# Fitting a minibinder to a DinB-like protein

The binder covers a surface of loops and helices on a DinB-like domain-containing protein from Chloroflexota. Acidic side chains are common there, alongside polar and hydrophobic ones.

Target sequence: MTSRKQAILDRLAESRTYLDQVLDQVGDRWEQQVYSDGLGWTVRQLVAHLADAERGHYLQVTNIAEGKDLIPEDFDVERYNKRVTEKTADVTPTQAREQLATYRQQLNDWLAQLDEAKLDQKGRHASLQIMTVEQILGILSAHEHTHAADIAKALNITL

Starting minibinder, 69 residues: SELEEAERLIERLVEEGLISQLLYRKVGDRYIATVYFRDEKTGKRKRVRFTLTKEQKDELSEEYFEYLY

In silico complex, binder last:
Amino acid sequence: MTSRKQAILDRLAESRTYLDQVLDQVGDRWEQQVYSDGLGWTVRQLVAHLADAERGHYLQVTNIAEGKDLIPEDFDVERYNKRVTEKTADVTPTQAREQLATYRQQLNDWLAQLDEAKLDQKGRHASLQIMTVEQILGILSAHEHTHAADIAKALNITL
Amino acid sequence: SELEEAERLIERLVEEGLISQLLYRKVGDRYIATVYFRDEKTGKRKRVRFTLTKEQKDELSEEYFEYLY
Repeated sequence: MTSRKQAILDRLAESRTYLDQVLDQVGDRWEQQVYSDGLGWTVRQLVAHLADAERGHYLQVTNIAEGKDLIPEDFDVERYNKRVTEKTADVTPTQAREQLATYRQQLNDWLAQLDEAKLDQKGRHASLQIMTVEQILGILSAHEHTHAADIAKALNITL
Repeated sequence: SELEEAERLIERLVEEGLISQLLYRKVGDRYIATVYFRDEKTGKRKRVRFTLTKEQKDELSEEYFEYLY
């Protein structure tokens, strides 16, 4: 395992540990709103979004490593997230957390086998910025941490 | 310019620990940048939008990379 890949794995593990610690304190409050703007996500909806974001980032980095470009230049992430929220209306907290774990294992397994030179491959991220594989994986962990922190604030969870 | 306004807002939000996310959507040849942040008085999340050229979007994104998405 190279130091670059290990650093990425460490940050991904850190954000997941923080998220899991927050979610273990949710109790029964899965339908409490975290955000009042935009889609108005509850805790459950936000976790379902995080599971889809994990899957989506995996697809982005695997395509970029193969020299392909998945994200169109007119990608509308807010519209996409609205469709995901509609499609995951019936996803339970347990199902969403299982999806997160499954997708993370898939990503970790792929990264472990990735040629380190591929970390420098560039492609379009869902933010419409051109990024390297390494940068996209950094965004994934930062995105997860930010949402986990917002859940903690909305529910007054102190770790 | 709208870039200068966006930079001034984000700089203050970063200094105060209030910024959450920076998102983009392409509209024609322009980019709508949405800045999500926490209102320090109410604790509620808010958003402000700016219309940028591609070059301005790229510049803002490089400066505030860690908040993208």

All structures and outcomes here come from computer modelling of the complex, and none has been measured. Each step makes replacements in the baseline, the best binder so far.

## Step 1: Lysine in place of Arg49, isoleucine in place of Phe65, phenylalanine in place of Tyr69

Arg49 forms a salt bridge with target Glu78, Phe65 rests on target Met131, Gln135 and Ile139, and Tyr69 lies among target residues including His57, His125 and His143. What do related side chains do here?

Prediction: They are expected to hurt. The binder cannot be placed reliably, so contacts offer no explanation.

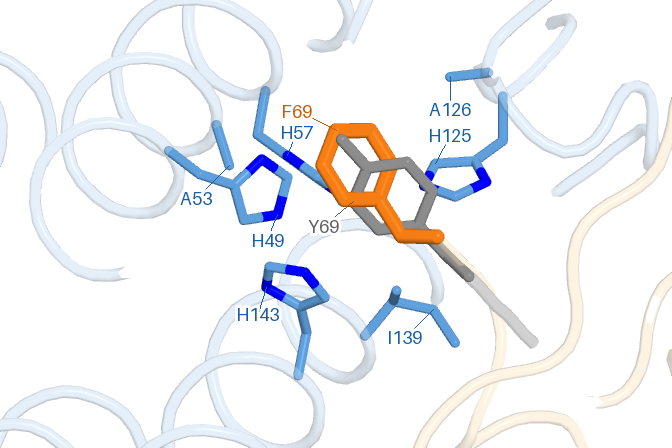
Phenylalanine (orange) in place of Tyr69 (gray), with target residues (blue) including His57, His125 and His143. Only one of the repeated predictions is pictured each time, with dashes for its possible hydrogen bonds; the discussion ignores those that don't recur across predictions.

## Step 2: Arginine in place of Gln21, alanine in place of Tyr24, glutamine in place of Arg38

Gln21 grazes target His143 and His147, Tyr24 brushes target Val77, Ser127 and Leu128, and Arg38 sits against the target's similarly charged Lys153. How does this trio fare?

Prediction: It is expected to hurt, leaving no dependable arrangement. Losing the aromatic ring may outweigh any relief from charge repulsion.

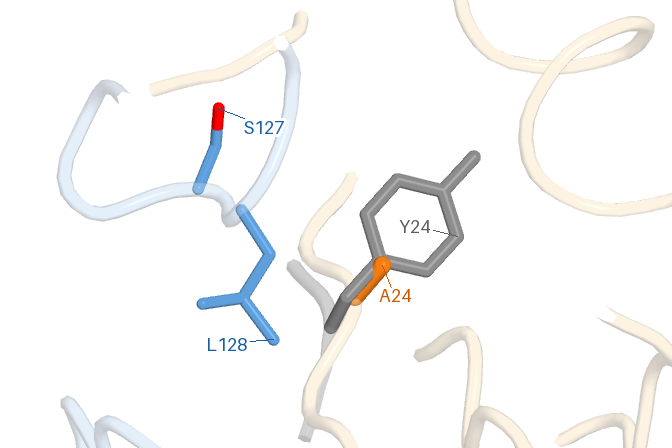
Alanine in place of Tyr24, overlaid on the earlier pose, near target Ser127 and Leu128.

## Step 3: Proline in place of Ile19, tyrosine in place of Leu23, phenylalanine in place of Tyr24

Ile19, in a binder loop, has no lasting target contact. On the first strand, Leu23 skims target Glu78 and Tyr24 skims target Val77, Ser127 and Leu128. What follows from replacing all three?

Prediction: This is expected to help greatly and becomes the baseline. The binder shifts, setting Tyr23 against target Val77, Ala126 and Ser127, while Pro19 grazes target Thr146. Phe24 lies on target Leu128 and Gln129 and shares a backbone-to-backbone hydrogen bond with target Ser127. Binder Leu22 and Phe65 gain contact with target Gln129, while binder Tyr31 and Leu68 lose their packing. A closer fit between strand and target loop probably explains the gain, though no single replacement can be credited.

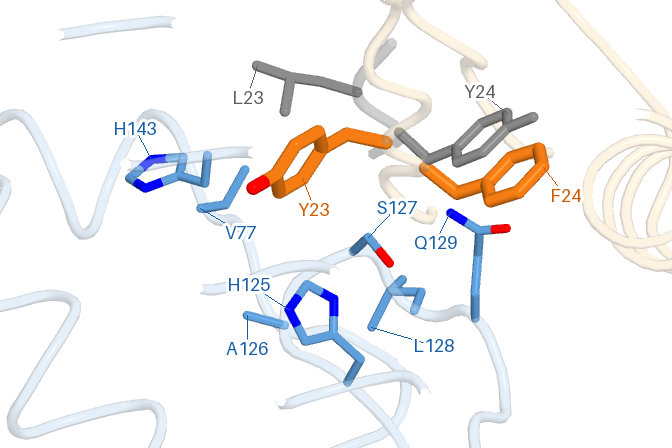
Tyrosine in place of Leu23 and phenylalanine in place of Tyr24, with target Val77 and His125 through Gln129.

## Step 4: Glutamine in place of Leu22, methionine in place of Lys26, leucine in place of Arg38

Leu22 meets target Gln129 through packing and a backbone hydrogen bond, Lys26 brushes target Glu73, Asp74 and Leu128, and Arg38 now pairs with target Asp150. What does redistributing polarity do?

Prediction: It is expected to hurt badly, and the binder's position becomes uncertain. Leucine cannot keep the salt bridge, which may contribute.

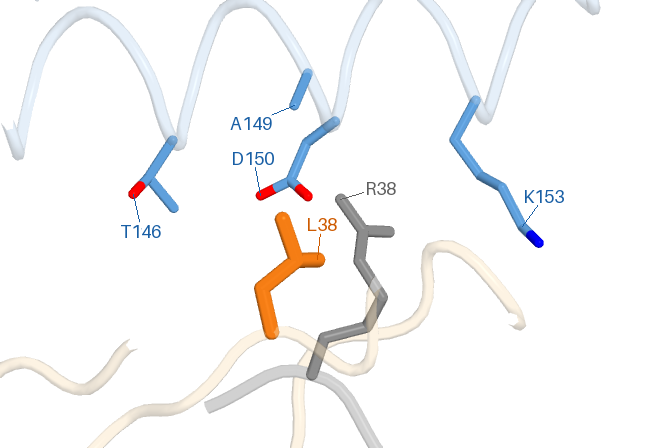
Leucine in place of Arg38, overlaid on the earlier pose, near target Asp150 and Lys153.

## Step 5: Leucine in place of Phe24, glutamine in place of Arg25

Phe24 lines target Ser127 through Gln129, and its neighbour Arg25 leans on target Asp76. What happens without the ring and the charge?

Prediction: The pair is expected to hurt considerably. No trustworthy complex emerges, but leucine may cover the loop less well, and glutamine lacks arginine's attraction to acidic surroundings.

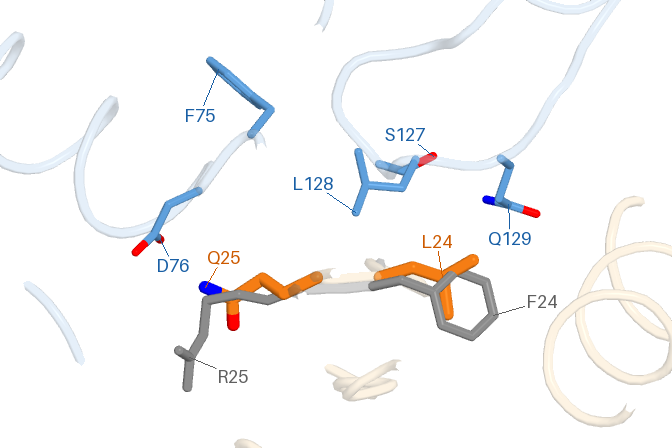
Leucine in place of Phe24 and glutamine in place of Arg25, with target Asp76, Leu128 and Gln129.

## Step 6: Isoleucine in place of Phe65, phenylalanine in place of Tyr69

Phe65, on the binder's second helix, contacts target Gln129, Met131 and Gln135, while the terminal Tyr69 only just reaches that Gln135. How do these replacements fare on this baseline?

Prediction: They are expected to help and are carried forward. Ile65 rests on target Met131, and Phe69 settles against target Gln135, Gly138 and Ile139, a patch that may prefer a ring without a hydroxyl. Both belonged to the unfavorable step 1, which had a different starting pose and a third replacement, so context seems to matter.

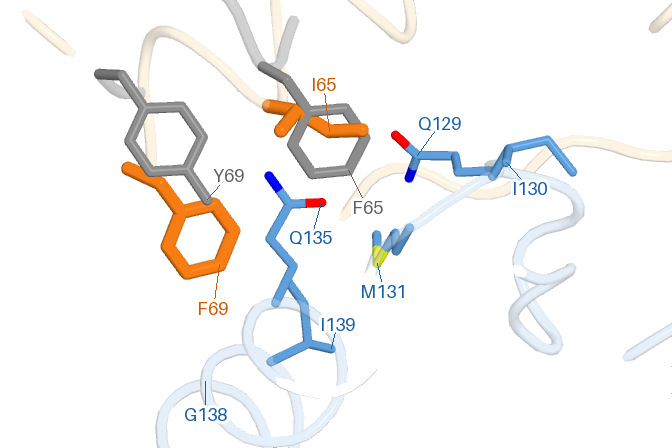
Isoleucine in place of Phe65 and phenylalanine in place of Tyr69, with target Met131, Gln135 and Ile139.

## Step 7: Lysine in place of Arg38, glutamate in place of Gly43

Arg38, on the second strand, bridges to target Asp150, and Gly43, on the third, grazes target Lys153. What comes of rearranging these charges?

Prediction: The change is expected to hurt a great deal, despite new salt bridges from Glu43 to target Lys153 and from binder Arg45 to target Asp150. Lys38 loses the original bridge and sits near the positive Lys153, suggesting that charge alone cannot substitute for arginine's reach. Losing glycine's flexibility may also matter.

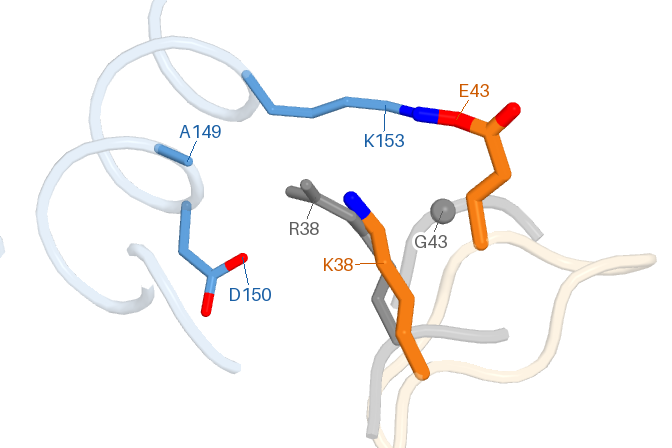
Lysine in place of Arg38 and glutamate in place of Gly43, with target Asp150 and Lys153.

## Step 8: Aspartate in place of Arg38, methionine in place of Leu68

Arg38 pairs with target Asp150, and Leu68 lightly touches target Ile139. How does a charge reversal combine with a hydrophobic swap?

Prediction: Together they are expected to hurt severely, with no reliable placement. Aspartate would plausibly repel Asp150.

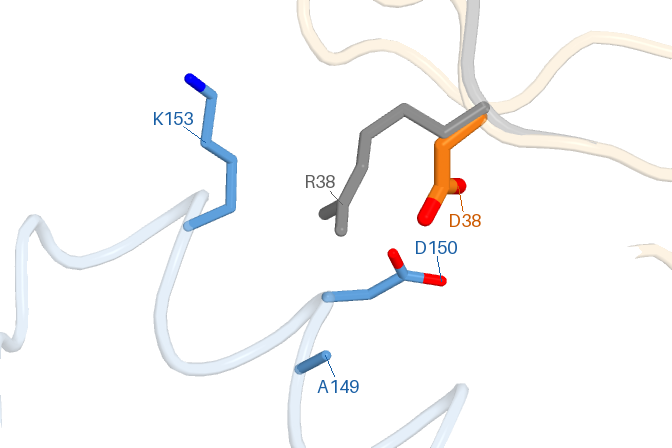
Aspartate in place of Arg38, overlaid on the earlier pose, near target Asp150 and Lys153.

## Step 9: Alanine in place of Gln21, glutamine in place of Leu22

Gln21 skims target His143, Thr146 and His147, while Leu22 holds target Gln129. How does the first strand take these replacements?

Prediction: They are expected to hurt greatly, leaving the pose unresolved. Glutamine at position 22 also features in step 4, hinting that leucine's packing matters, though neither step isolates it.

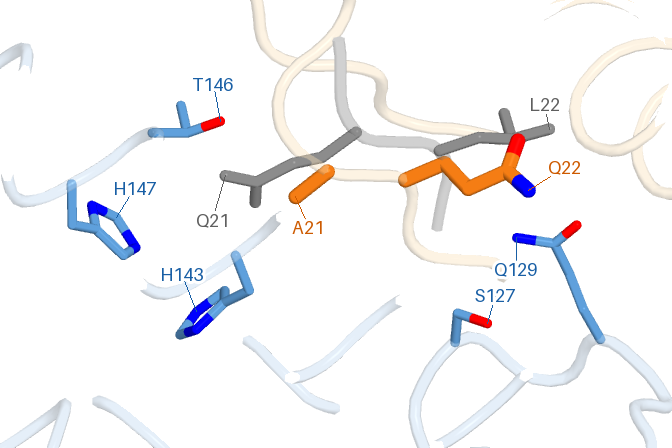
Alanine in place of Gln21 and glutamine in place of Leu22, overlaid on the earlier pose, near target Gln129 and His143.

## Step 10: Asparagine in place of Lys26, leucine in place of both Tyr64 and Phe69

Lys26 brushes target Glu73 and Leu128, Tyr64 brushes target Gln129, and Phe69 covers target Gln135, Gly138 and Ile139. What do smaller side chains do?

Prediction: This set is expected to hurt substantially. Asn26 and Leu64 keep their faint contacts, but Leu69 has no steady partner, and binder Ser61 loses its hydrogen bond to target Gln129. Leucine may be too small to anchor the binder's end.

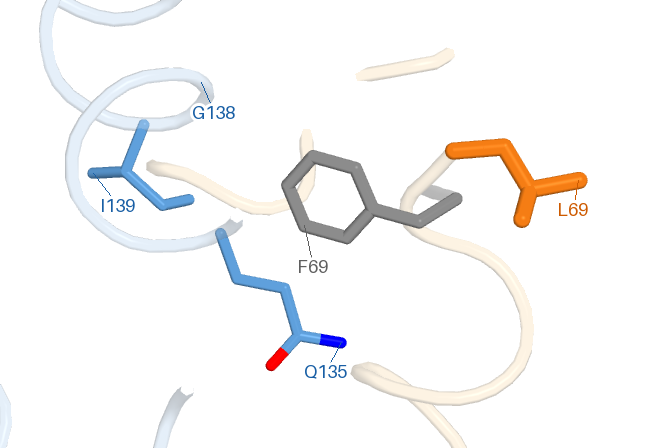
Leucine in place of Phe69, with target Gln135, Gly138 and Ile139.

## Step 11: Alanine in place of Leu22, tryptophan in place of Tyr23

Leu22 lies against target Gln129, and Tyr23 against target Val77, Ala126 and Ser127. What if one shrinks and the other grows?

Prediction: The exchange is expected to hurt sharply. With no credible pose, lost packing from alanine and crowding from tryptophan remain only possibilities.

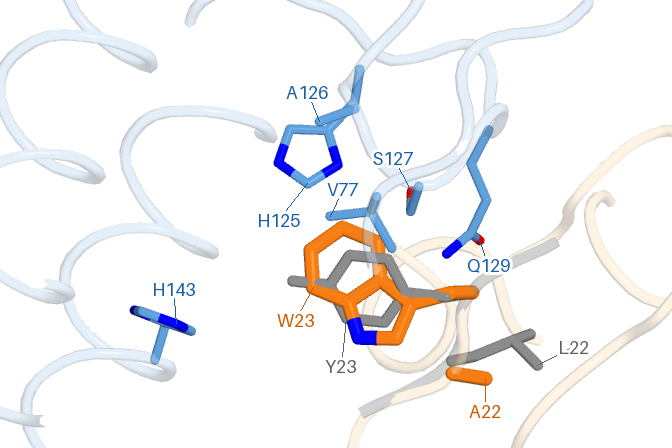
Alanine in place of Leu22 and tryptophan in place of Tyr23, overlaid on the earlier pose, near target Val77, Ala126 and Gln129.

## Step 12: Isoleucine in place of Arg38, tyrosine in place of Ser61, asparagine in place of Phe69

Arg38 bridges to target Asp150, Ser61 hydrogen-bonds to target Gln129, and Phe69 sits on the target helix around Ile139. What happens when all three change character?

Prediction: The step is expected to hurt heavily, and the binder finds no convincing position. It probably sacrifices a salt bridge, a hydrogen bond and hydrophobic packing at once.

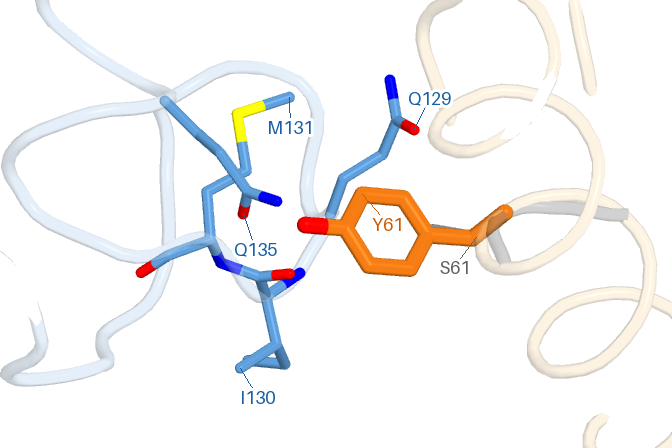
Tyrosine in place of Ser61, overlaid on the earlier pose, near target Gln129 and Met131.

## Step 13: Alanine in place of Pro19, tyrosine in place of Arg45

Pro19 grazes target Thr146, and Arg45, on the third strand, rests on target Tyr35. How does this pair fare?

Prediction: It is expected to hurt badly. Tyr45 keeps the Tyr35 contact and adds a hydrogen bond to target Asp150, while target Glu78 trades its hydrogen bond with binder Tyr36 for one with Tyr23. These contacts do not explain the drop, though proline's rigidity or arginine's charge may be missed.

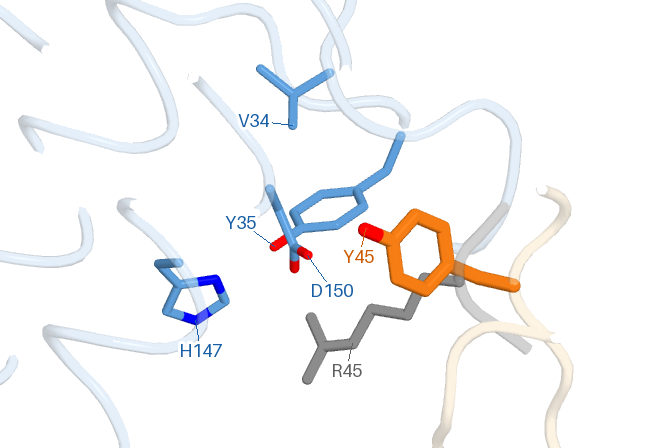
Tyrosine in place of Arg45, with target Tyr35 and Asp150.

## Step 14: Arginine in place of Phe24, glutamate in place of Arg47

Phe24 covers target Leu128 and Gln129, and Arg47 forms salt bridges with target Asp37 and Glu78. What do the new charges bring?

Prediction: They are expected to hurt greatly, giving no dependable complex. Glutamate would likely repel both acids, and arginine may suit Leu128 poorly.

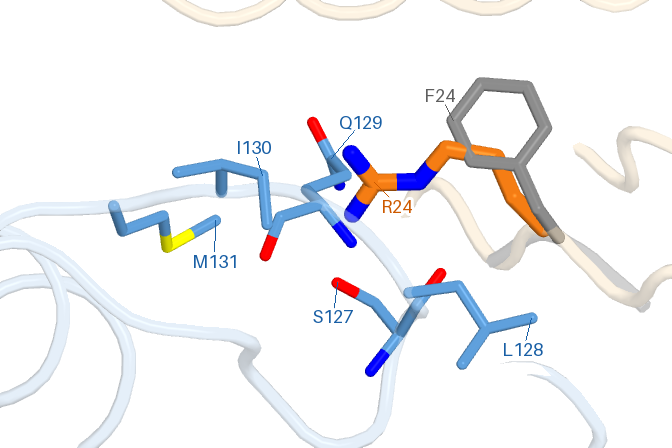
Arginine in place of Phe24, overlaid on the earlier pose, near target Ser127, Leu128 and Gln129.

## Step 15: Glutamate in place of both Gln21 and Lys44, lysine in place of Arg30

Gln21 skims target His143, Thr146 and His147, Lys44 skims target Ser36, and Arg30 has no regular target contact. What does changing these peripheral positions do?

Prediction: It is expected to help, giving a new baseline. Glu44 hydrogen-bonds to the backbone and side chain of Ser36, while Glu21 only grazes His143 and Lys30 stays clear. Glutamate's ability to accept hydrogen bonds is a plausible cause, but the three replacements are not tested separately.

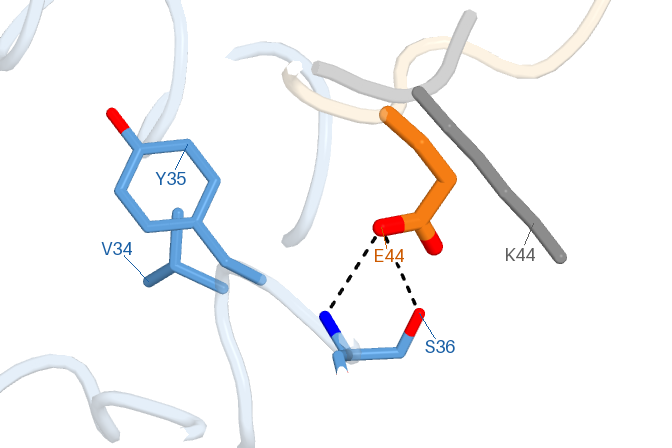
Glutamate in place of Lys44, with target Val34, Tyr35 and Ser36.

## Step 16: Histidine in place of Arg47, lysine in place of Arg49, alanine in place of Tyr64

Arg47 pairs with target Asp37 and Glu78, Arg49 shares that Glu78, and Tyr64 brushes target Gln129. What follows from shortening them?

Prediction: Little difference is expected, and the baseline stays. His47 hydrogen-bonds to Asp37 and Lys49 keeps the Glu78 salt bridge, although binder Tyr23 loses its packing against target Ala126. Both acids retain partners, which may explain the tolerance.

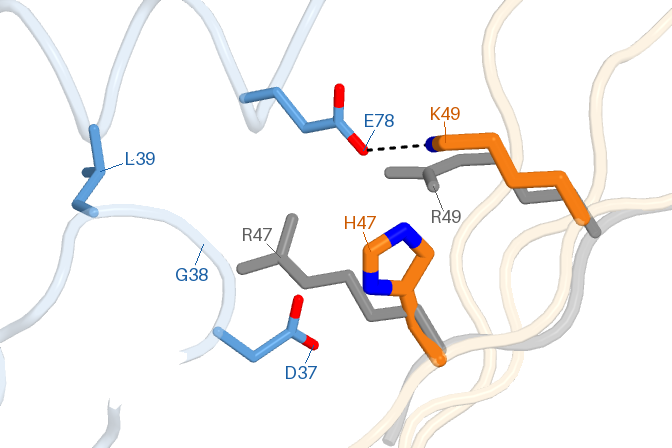
Histidine in place of Arg47 and lysine in place of Arg49, with target Asp37 and Glu78.

## What does this target want from a binder?

The best design combines steps 3, 6 and 15. It is predicted to be far better than the start, with a confidently modelled interface.

Final sequence: SELEEAERLIERLVEEGLPSELYFRKVGDKYIATVYFRDEKTGERKRVRFTLTKEQKDELSEEYIEYLF

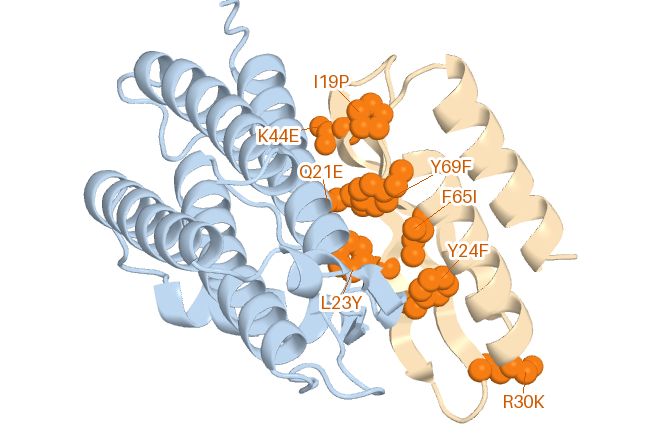
The final complex, with the target pale blue, the binder pale orange and side chains that differ from the start as orange spheres.

The predictions favor a binder strand fitted along the target loop from Ala126 to Gln129, with leucine at 22, tyrosine at 23 and phenylalanine at 24 supplying packing and backbone hydrogen bonds. The binder's Lys57 and small, polar Ser61 hydrogen-bond to the same loop, while its hydrophobic Ile65 and aromatic Phe69 cover target Met131 and Ile139.

Around this core, they favor positive binder residues facing target acids: Arg25 at Asp76, Lys26 at Glu73, Arg38 at Asp150, Arg47 at Asp37 and Glu78, and Arg49 at Glu78. Histidine at 47 with lysine at 49 appears tolerable. Binder Tyr36 and Glu44 add hydrogen bonds to target Glu78 and Ser36, respectively.

Because every step combines replacements, the warnings are tentative. The predictions disfavor replacing Arg38, even with lysine, placing acids opposite target acids, disturbing binder positions 22 to 24, and giving up the ring at 69.